Minibinder design against holo-ACP synthase

The target is holo-ACP synthase from Micrococcales.

Target sequence: MILRNGVDIVDLTDLQRRMDRSQNDLLAAFLTKAEQDYVNGRVDRAGTRWAAKEATMKSLGLGLDVIGPHDVEVVDNGGAPGLILHGGAIRRARELNLTIWTLSLSHTPQFAIASVVAFGESHA

Starting binder sequence: NPNSADGPGWKDNLMDSLTKKREEVTEAAGGDLEKMRAGFRKAKEELLEEYKDNPRALSIIDDYFEFIDKAIERAMQ

Predicted complex (target, then binder):
């Protein structure tokens, strides 16, 4: 049995400055199209997605691939957030035998936080 | 110049280049964290030169490579 976790906090004032500096074009570099549609330019929603990507990467650690921000996708399942892993992230999850993923998100006006827990069976 | 602010495809080109550079540096480094760090520094410099006349692109490049560098720094602890 293997258990991995990650947590990350995003400063929303800082993220808003980065978004303003690029006229929100930054979001395309970090968010999938579906995430961009959900976020709709809101810094609190962008911040939770950003924090989730960072938290997920911390839980996976660095393997042979550097995981890109599009490799971790936050989905909205009618209230409870979820994760879809792609590319380097799903390859790393397979290396670690992590099969169950949980995600929790929260924010204040100043910060967004994401908490990730992943579970699976270790190889013999 | 398709990468200038006047170029109609510069956003798509930049997104493709960010992914391509990340994959190329990762493959060349073969798991060596110092090679990853050096390779990403070089890739960033190349993209900053390529997009030097596009301030929005320059801002995105800076933030993207900062994100990557944080991941490498965590692995090096």
């Amino acid at each position: 049995m293997i258990l991995r976790n990650g947590v990350d906090i995003v400063d929303l004032t800082d993220l808003q400055r980065r978004m303003d500096r690029s006229q929100n074009d930054l979001l395309a570099a970090f968010l999938t199209k579906a995430e961009q549609d959900y976020v709709n330019g809101r810094v609190d929603r962008a911040g939770t997605r950003w924090a989730a990507k960072e938290a997920t990467m911390k839980s996976l650690g660095l393997g042979l691939d550097v995981i890109g921000p599009h490799d971790v996708e936050v989905v909205d399942n009618g209230g409870a957030p979820g994760l879809i892993l792609h590319g380097g992230a799903i390859r790393r999850a397979r290396e670690l035998n992590l099969t169950i993923w949980t995600l929790s998100l929260s924010h204040t006006p100043q910060f967004a936080i994401a908490s990730v827990v992943a579970f699976g069976e270790s190889h013999a | 110049n398709p990468n200038s602010a006047d170029g109609p495809g510069w956003k798509d080109n930049l997104m493709d280049s960010l992914t391509k550079k990340r994959e190329e540096v990762t493959e060349a480094a073969g798991g060596d964290l110092e090679k990853m760090r050096a390779g990403f520094r070089k890739a960033k410099e190349e993209l900053l030169e390529e997009y030097k006349d596009n301030p929005r692109a320059l801002s995105i490049i800076d933030d993207y490579f900062e994100f990557i560098d944080k991941a490498i720094e965590r692995a090096m602890q």

All structures and binding effects here are computational predictions, not experimental measurements.

The first mutant replaces I with V at binder positions 68 and 72, both in helix 3, and its complex with the target is predicted to be tighter than the starting design's. Position 68 still rests against target V66, while position 72, previously without a steady contact, now grazes target L62 and V66. Smaller side chains may accommodate this target loop better, though neither replacement can be credited alone. Both are carried forward.

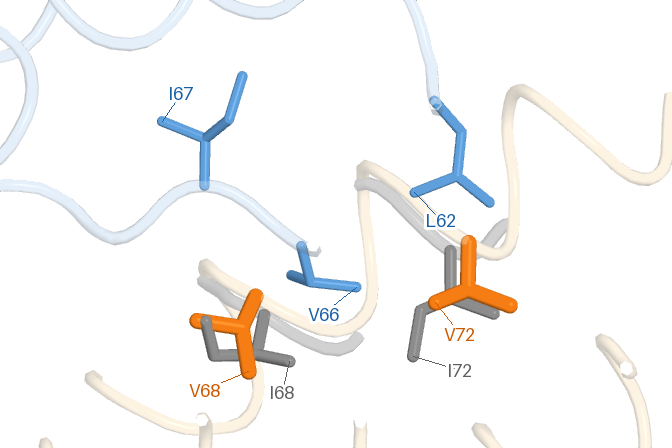
I to V at positions 68 and 72 near target L62, V66 and I67, with old side chains gray, new ones orange and target residues blue. Each close-up shows one of several predicted models, with close polar atoms joined by dashes; the text follows the consensus of the predictions, so the two can differ.

The predicted outcome of F to I at position 40, in helix 2, is a further gain in binding. Both side chains touch target V66, but binder R22 and V25 now do too, and R22 recovers a salt bridge to target D71. Removing the bulky ring may let V66 settle among its neighbors. This mutant becomes the best design so far.

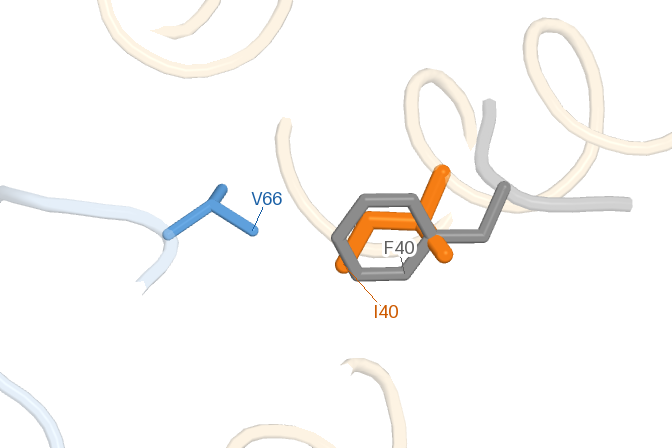
F to I at position 40, with target V66.

With R to Y at position 22 and E to S at position 66, predicted affinity falls far below the best design so far. No reliable binding arrangement emerges. Binder R22, in helix 1, had hydrogen bonded to the target V66 backbone and paired with target D71, while binder E66, in helix 3, had paired with target R18. Losing both charges is a plausible cause.

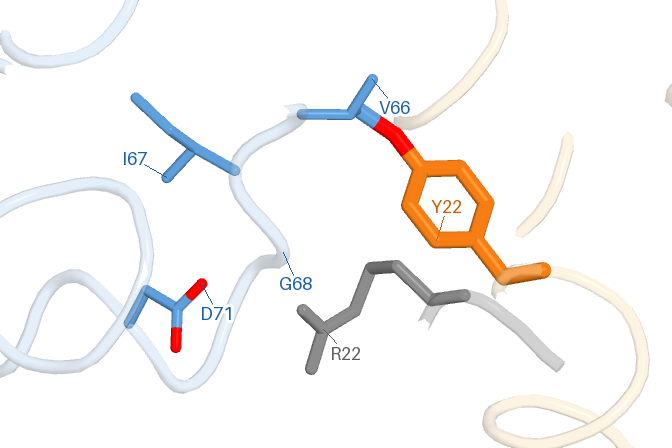
R to Y at position 22, with target V66, I67, G68 and D71.

With T to I at position 26 and S to N at position 59, the modelled binder greatly underperforms the best design so far. In helix 1, isoleucine touches target V66 but cannot make threonine's hydrogen bond to its backbone. In helix 3, N59 still hydrogen bonds to target R21, through that residue's backbone. Binder R22 also loses its salt bridge, so the harm could have several sources.

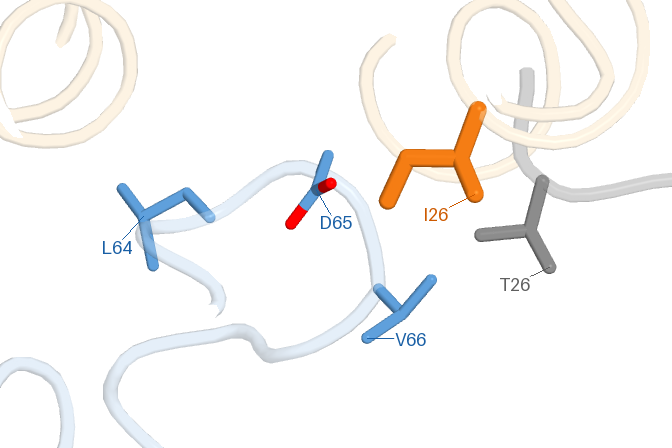
T to I at position 26, with target L64, D65 and V66.

For the binder carrying T to N at position 26, predicted association is on par with the best design so far, and T stays. Asparagine preserves both the contact with target D65 and the hydrogen bond to the target V66 backbone, suggesting that a small hydrogen bond donor suits this spot.

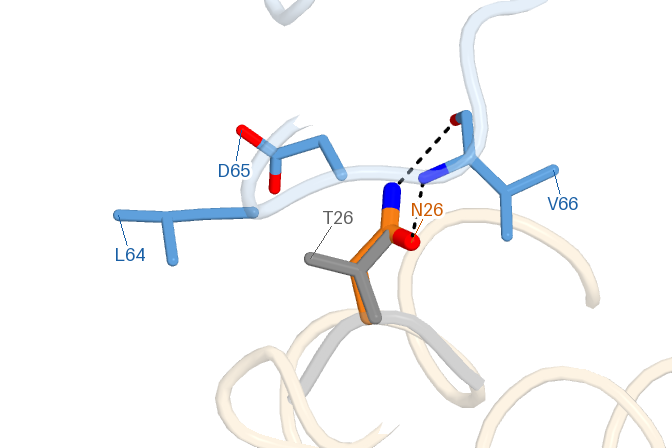
T to N at position 26, with target L64, D65 and V66.

K to L at position 11, in helix 1, gives a binder predicted to match the best design so far, and is not kept. Leucine still lies against target D25, now joined by binder W10, but lysine's salt bridge is gone. That charge pair appears dispensable, perhaps because the added packing compensates.

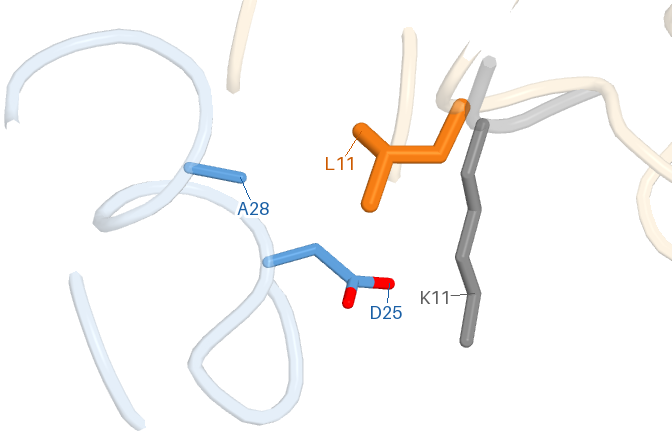
K to L at position 11, with target D25 and A28.

The complex of the target and the mutant with K to Q at position 11 and D to N at position 63 is predicted to be weaker than that of the best design so far. Binder Q11 only brushes target D25. In helix 3, neutral N63 trades salt bridges to target R18 and R21 for a hydrogen bond to R18. Since position 11 tolerates losing its charge, position 63 is the likelier cause.

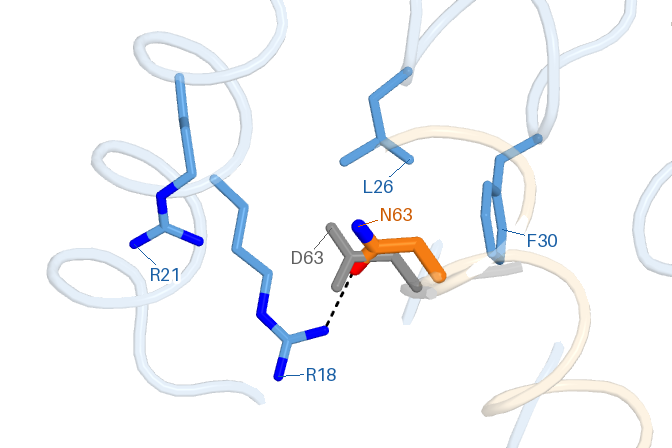
D to N at position 63, with target R18, R21, L26 and F30.

The computed outcome of Y to W at position 64 and R to T at position 74, both in helix 3, is a large loss of binding. Tryptophan keeps tyrosine's contacts with target F30 and P69 and reaches A29, while threonine loses touch with target K58. Binder R22 also loses its hydrogen bond to the target V66 backbone, so the larger ring may be shifting the fit, though its effect is not isolated.

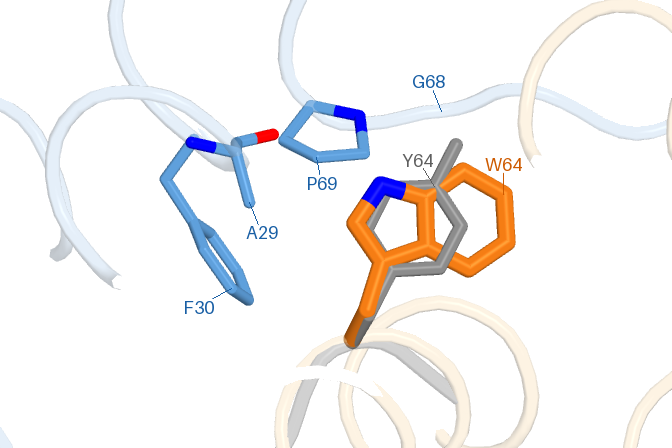
Y to W at position 64, with target A29, F30, G68 and P69.

With R to E at position 56 and D to F at position 63, predicted affinity drops sharply from the best design so far. In helix 3, E56 puts a negative charge beside target D25, where arginine formed a salt bridge. Binder F63 adds contacts with target F30 and W50 but cannot pair with R18 or R21. Both replacements plausibly spoil the charge match.

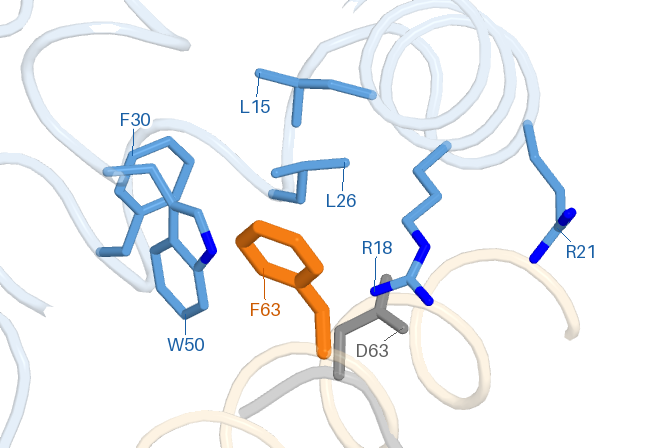
D to F at position 63, with target R18, R21, L26, F30 and W50.

With R to K at position 56, the binder is expected to match the best design so far, so R stays. Lysine keeps the salt bridge to target D25 and the packing against S22 and Q23. It adds a hydrogen bond to Q23, with no evident benefit.

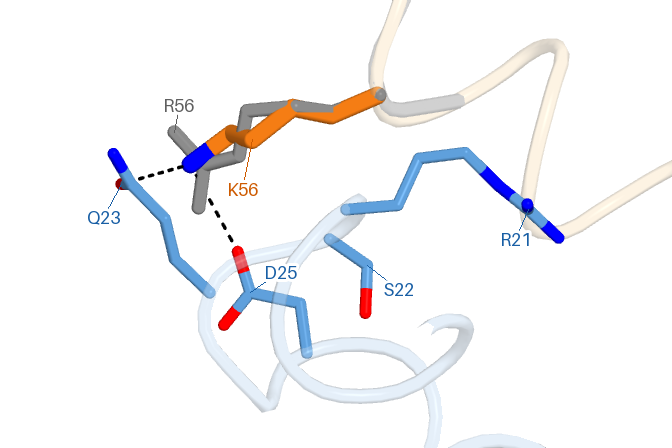
R to K at position 56, with target R21, S22, Q23 and D25.

For the binder carrying D to L at position 63 and R to K at position 74, predicted association is strongly disfavored relative to the best design so far. Binder K74 still touches target K58. Leucine reaches target F30 and W50 but forfeits the salt bridges to R18 and R21, suggesting that hydrophobic contact is a poor substitute for charge here.

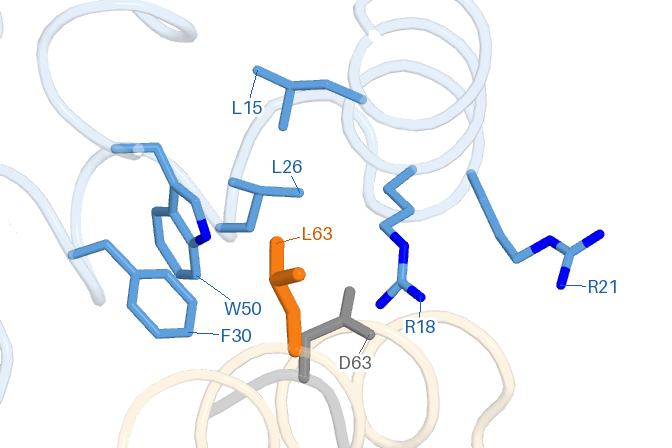
D to L at position 63, with target R18, R21, L26, F30 and W50.

R to Y at position 56 yields a binder predicted to be level with the best design so far, and is not adopted. Tyrosine lies against target S22 and Q23 and hydrogen bonds to Q23, without a salt bridge to D25. A positive charge therefore seems optional here.

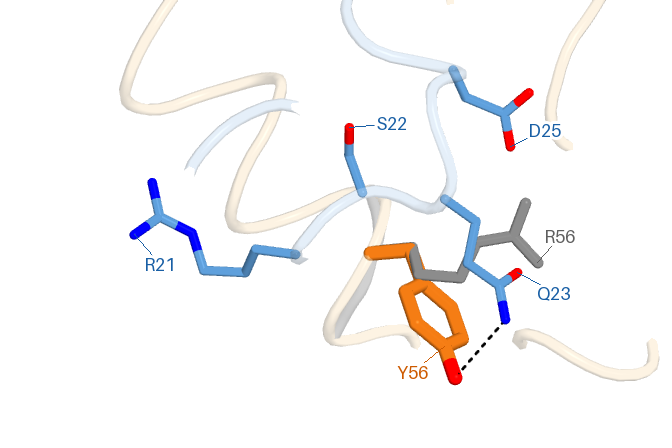
R to Y at position 56, with target R21, S22, Q23 and D25.

The complex of the target and the mutant with M to N at position 36 and D to E at position 63 is predicted to be far weaker than that of the best design so far. In helix 2, methionine's packing against target L62 and V66 gives way to faint contacts with L64 and V66. The longer binder E63 pairs with target R18 but no longer R21. Either loss could be responsible.

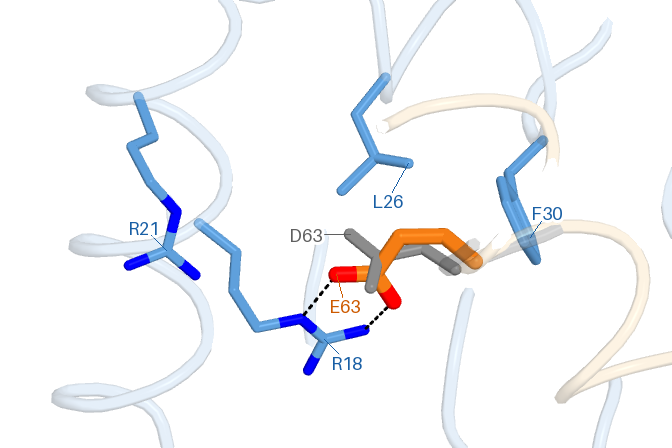
D to E at position 63, with target R18, R21, L26 and F30.

The predicted outcome of V to K at position 68 is a large loss of binding. In the best design so far, valine sits lightly against the target loop from V66 to P69. Lysine reaches target D65 instead, while binder R22, V25 and M36 each lose a contact with V66 or L62. A long, charged side chain probably disturbs the seating of that loop.

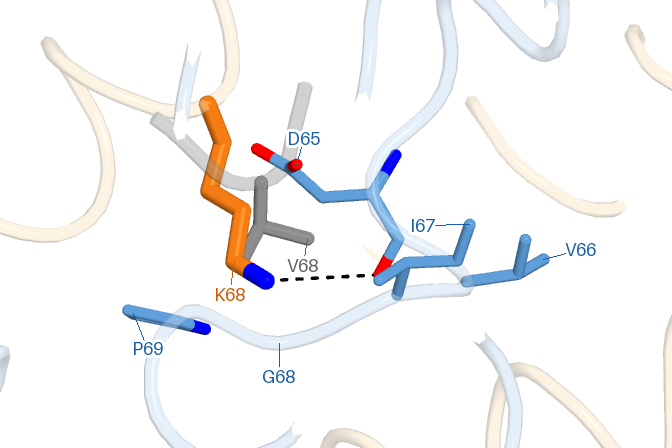
V to K at position 68, with target D65 through P69.

With V to Q at position 68, predicted affinity is lower than in the best design so far. Glutamine gains a hydrogen bond to the target I67 backbone, and other contacts appear elsewhere, so the contacts alone do not explain the loss. Burying a larger polar group may cost more than the bond repays.

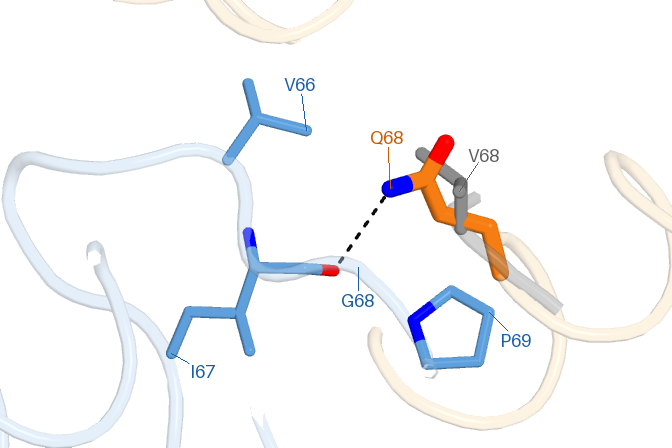
V to Q at position 68, with target V66 through P69.

With D to N at position 63 and E to I at position 66, the modelled binder falls far short of the best design so far. Binder N63 hydrogen bonds to target R18, and I66 makes no lasting contact. The salt bridges from both positions disappear, probably leaving target R18 and R21 poorly compensated.

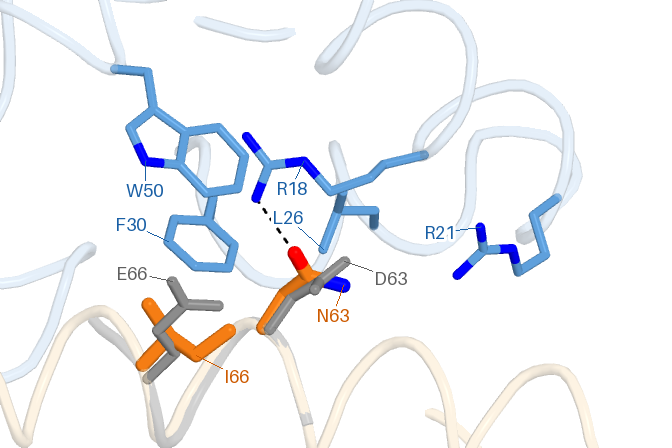
D to N at position 63 and E to I at position 66, with target R18, R21, L26, F30 and W50.

For the binder carrying F to R at position 67, in helix 3, predicted association is much poorer than for the best design so far. No dependable bound structure is found. Phenylalanine had nestled among target F30, K53, E54, M57 and P69, a largely nonpolar site that probably cannot accommodate arginine's charge.

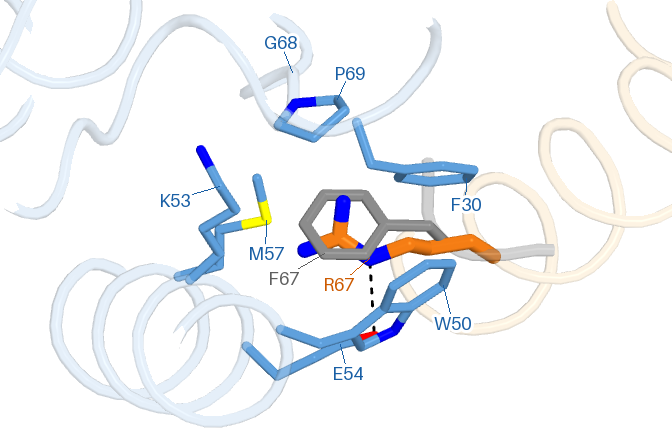
F to R at position 67, with target F30, K53, E54, M57 and P69.

The best design overall carries F to I at position 40 and I to V at positions 68 and 72, and is predicted to bind far better than the starting design.

Final binder sequence: NPNSADGPGWKDNLMDSLTKKREEVTEAAGGDLEKMRAGIRKAKEELLEEYKDNPRALSIIDDYFEFVDKAVERAMQ

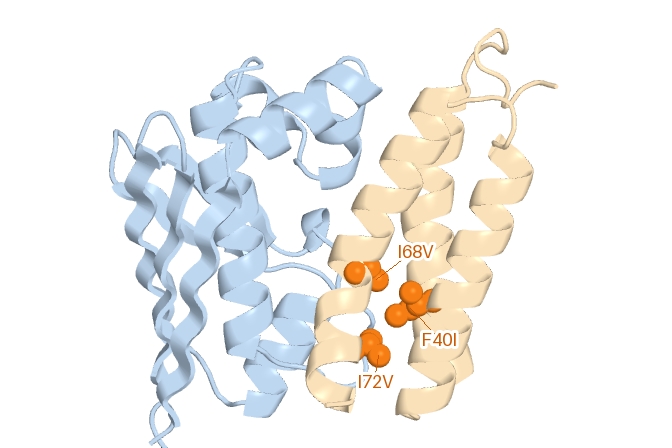
The final complex, with the target pale blue, the binder pale orange and side chains that differ from the start as orange spheres.

The predictions favor a binder that cradles target L62 and V66 with aliphatic side chains, including M36, I40, V68 and V72. They also favor F67 in the site around target F30, M57 and P69, with Y64 alongside. Replacements to avoid are arginine at position 67 and long polar or charged residues at position 68.

Around this core, the predictions favor binder D63 and E66 facing target R18, with D63 also reaching R21, along with R22 toward target D71 and a hydrogen bond donor such as T or N at position 26 for the target V66 backbone. Every mutant replacing D63 fares worse, although each includes a second replacement, and the cases for R22 and E66 also rest on paired changes. Binder positions near target D25 are more forgiving: position 11 accepts K or L, and position 56 accepts R, K or Y, though an acid there is probably best avoided.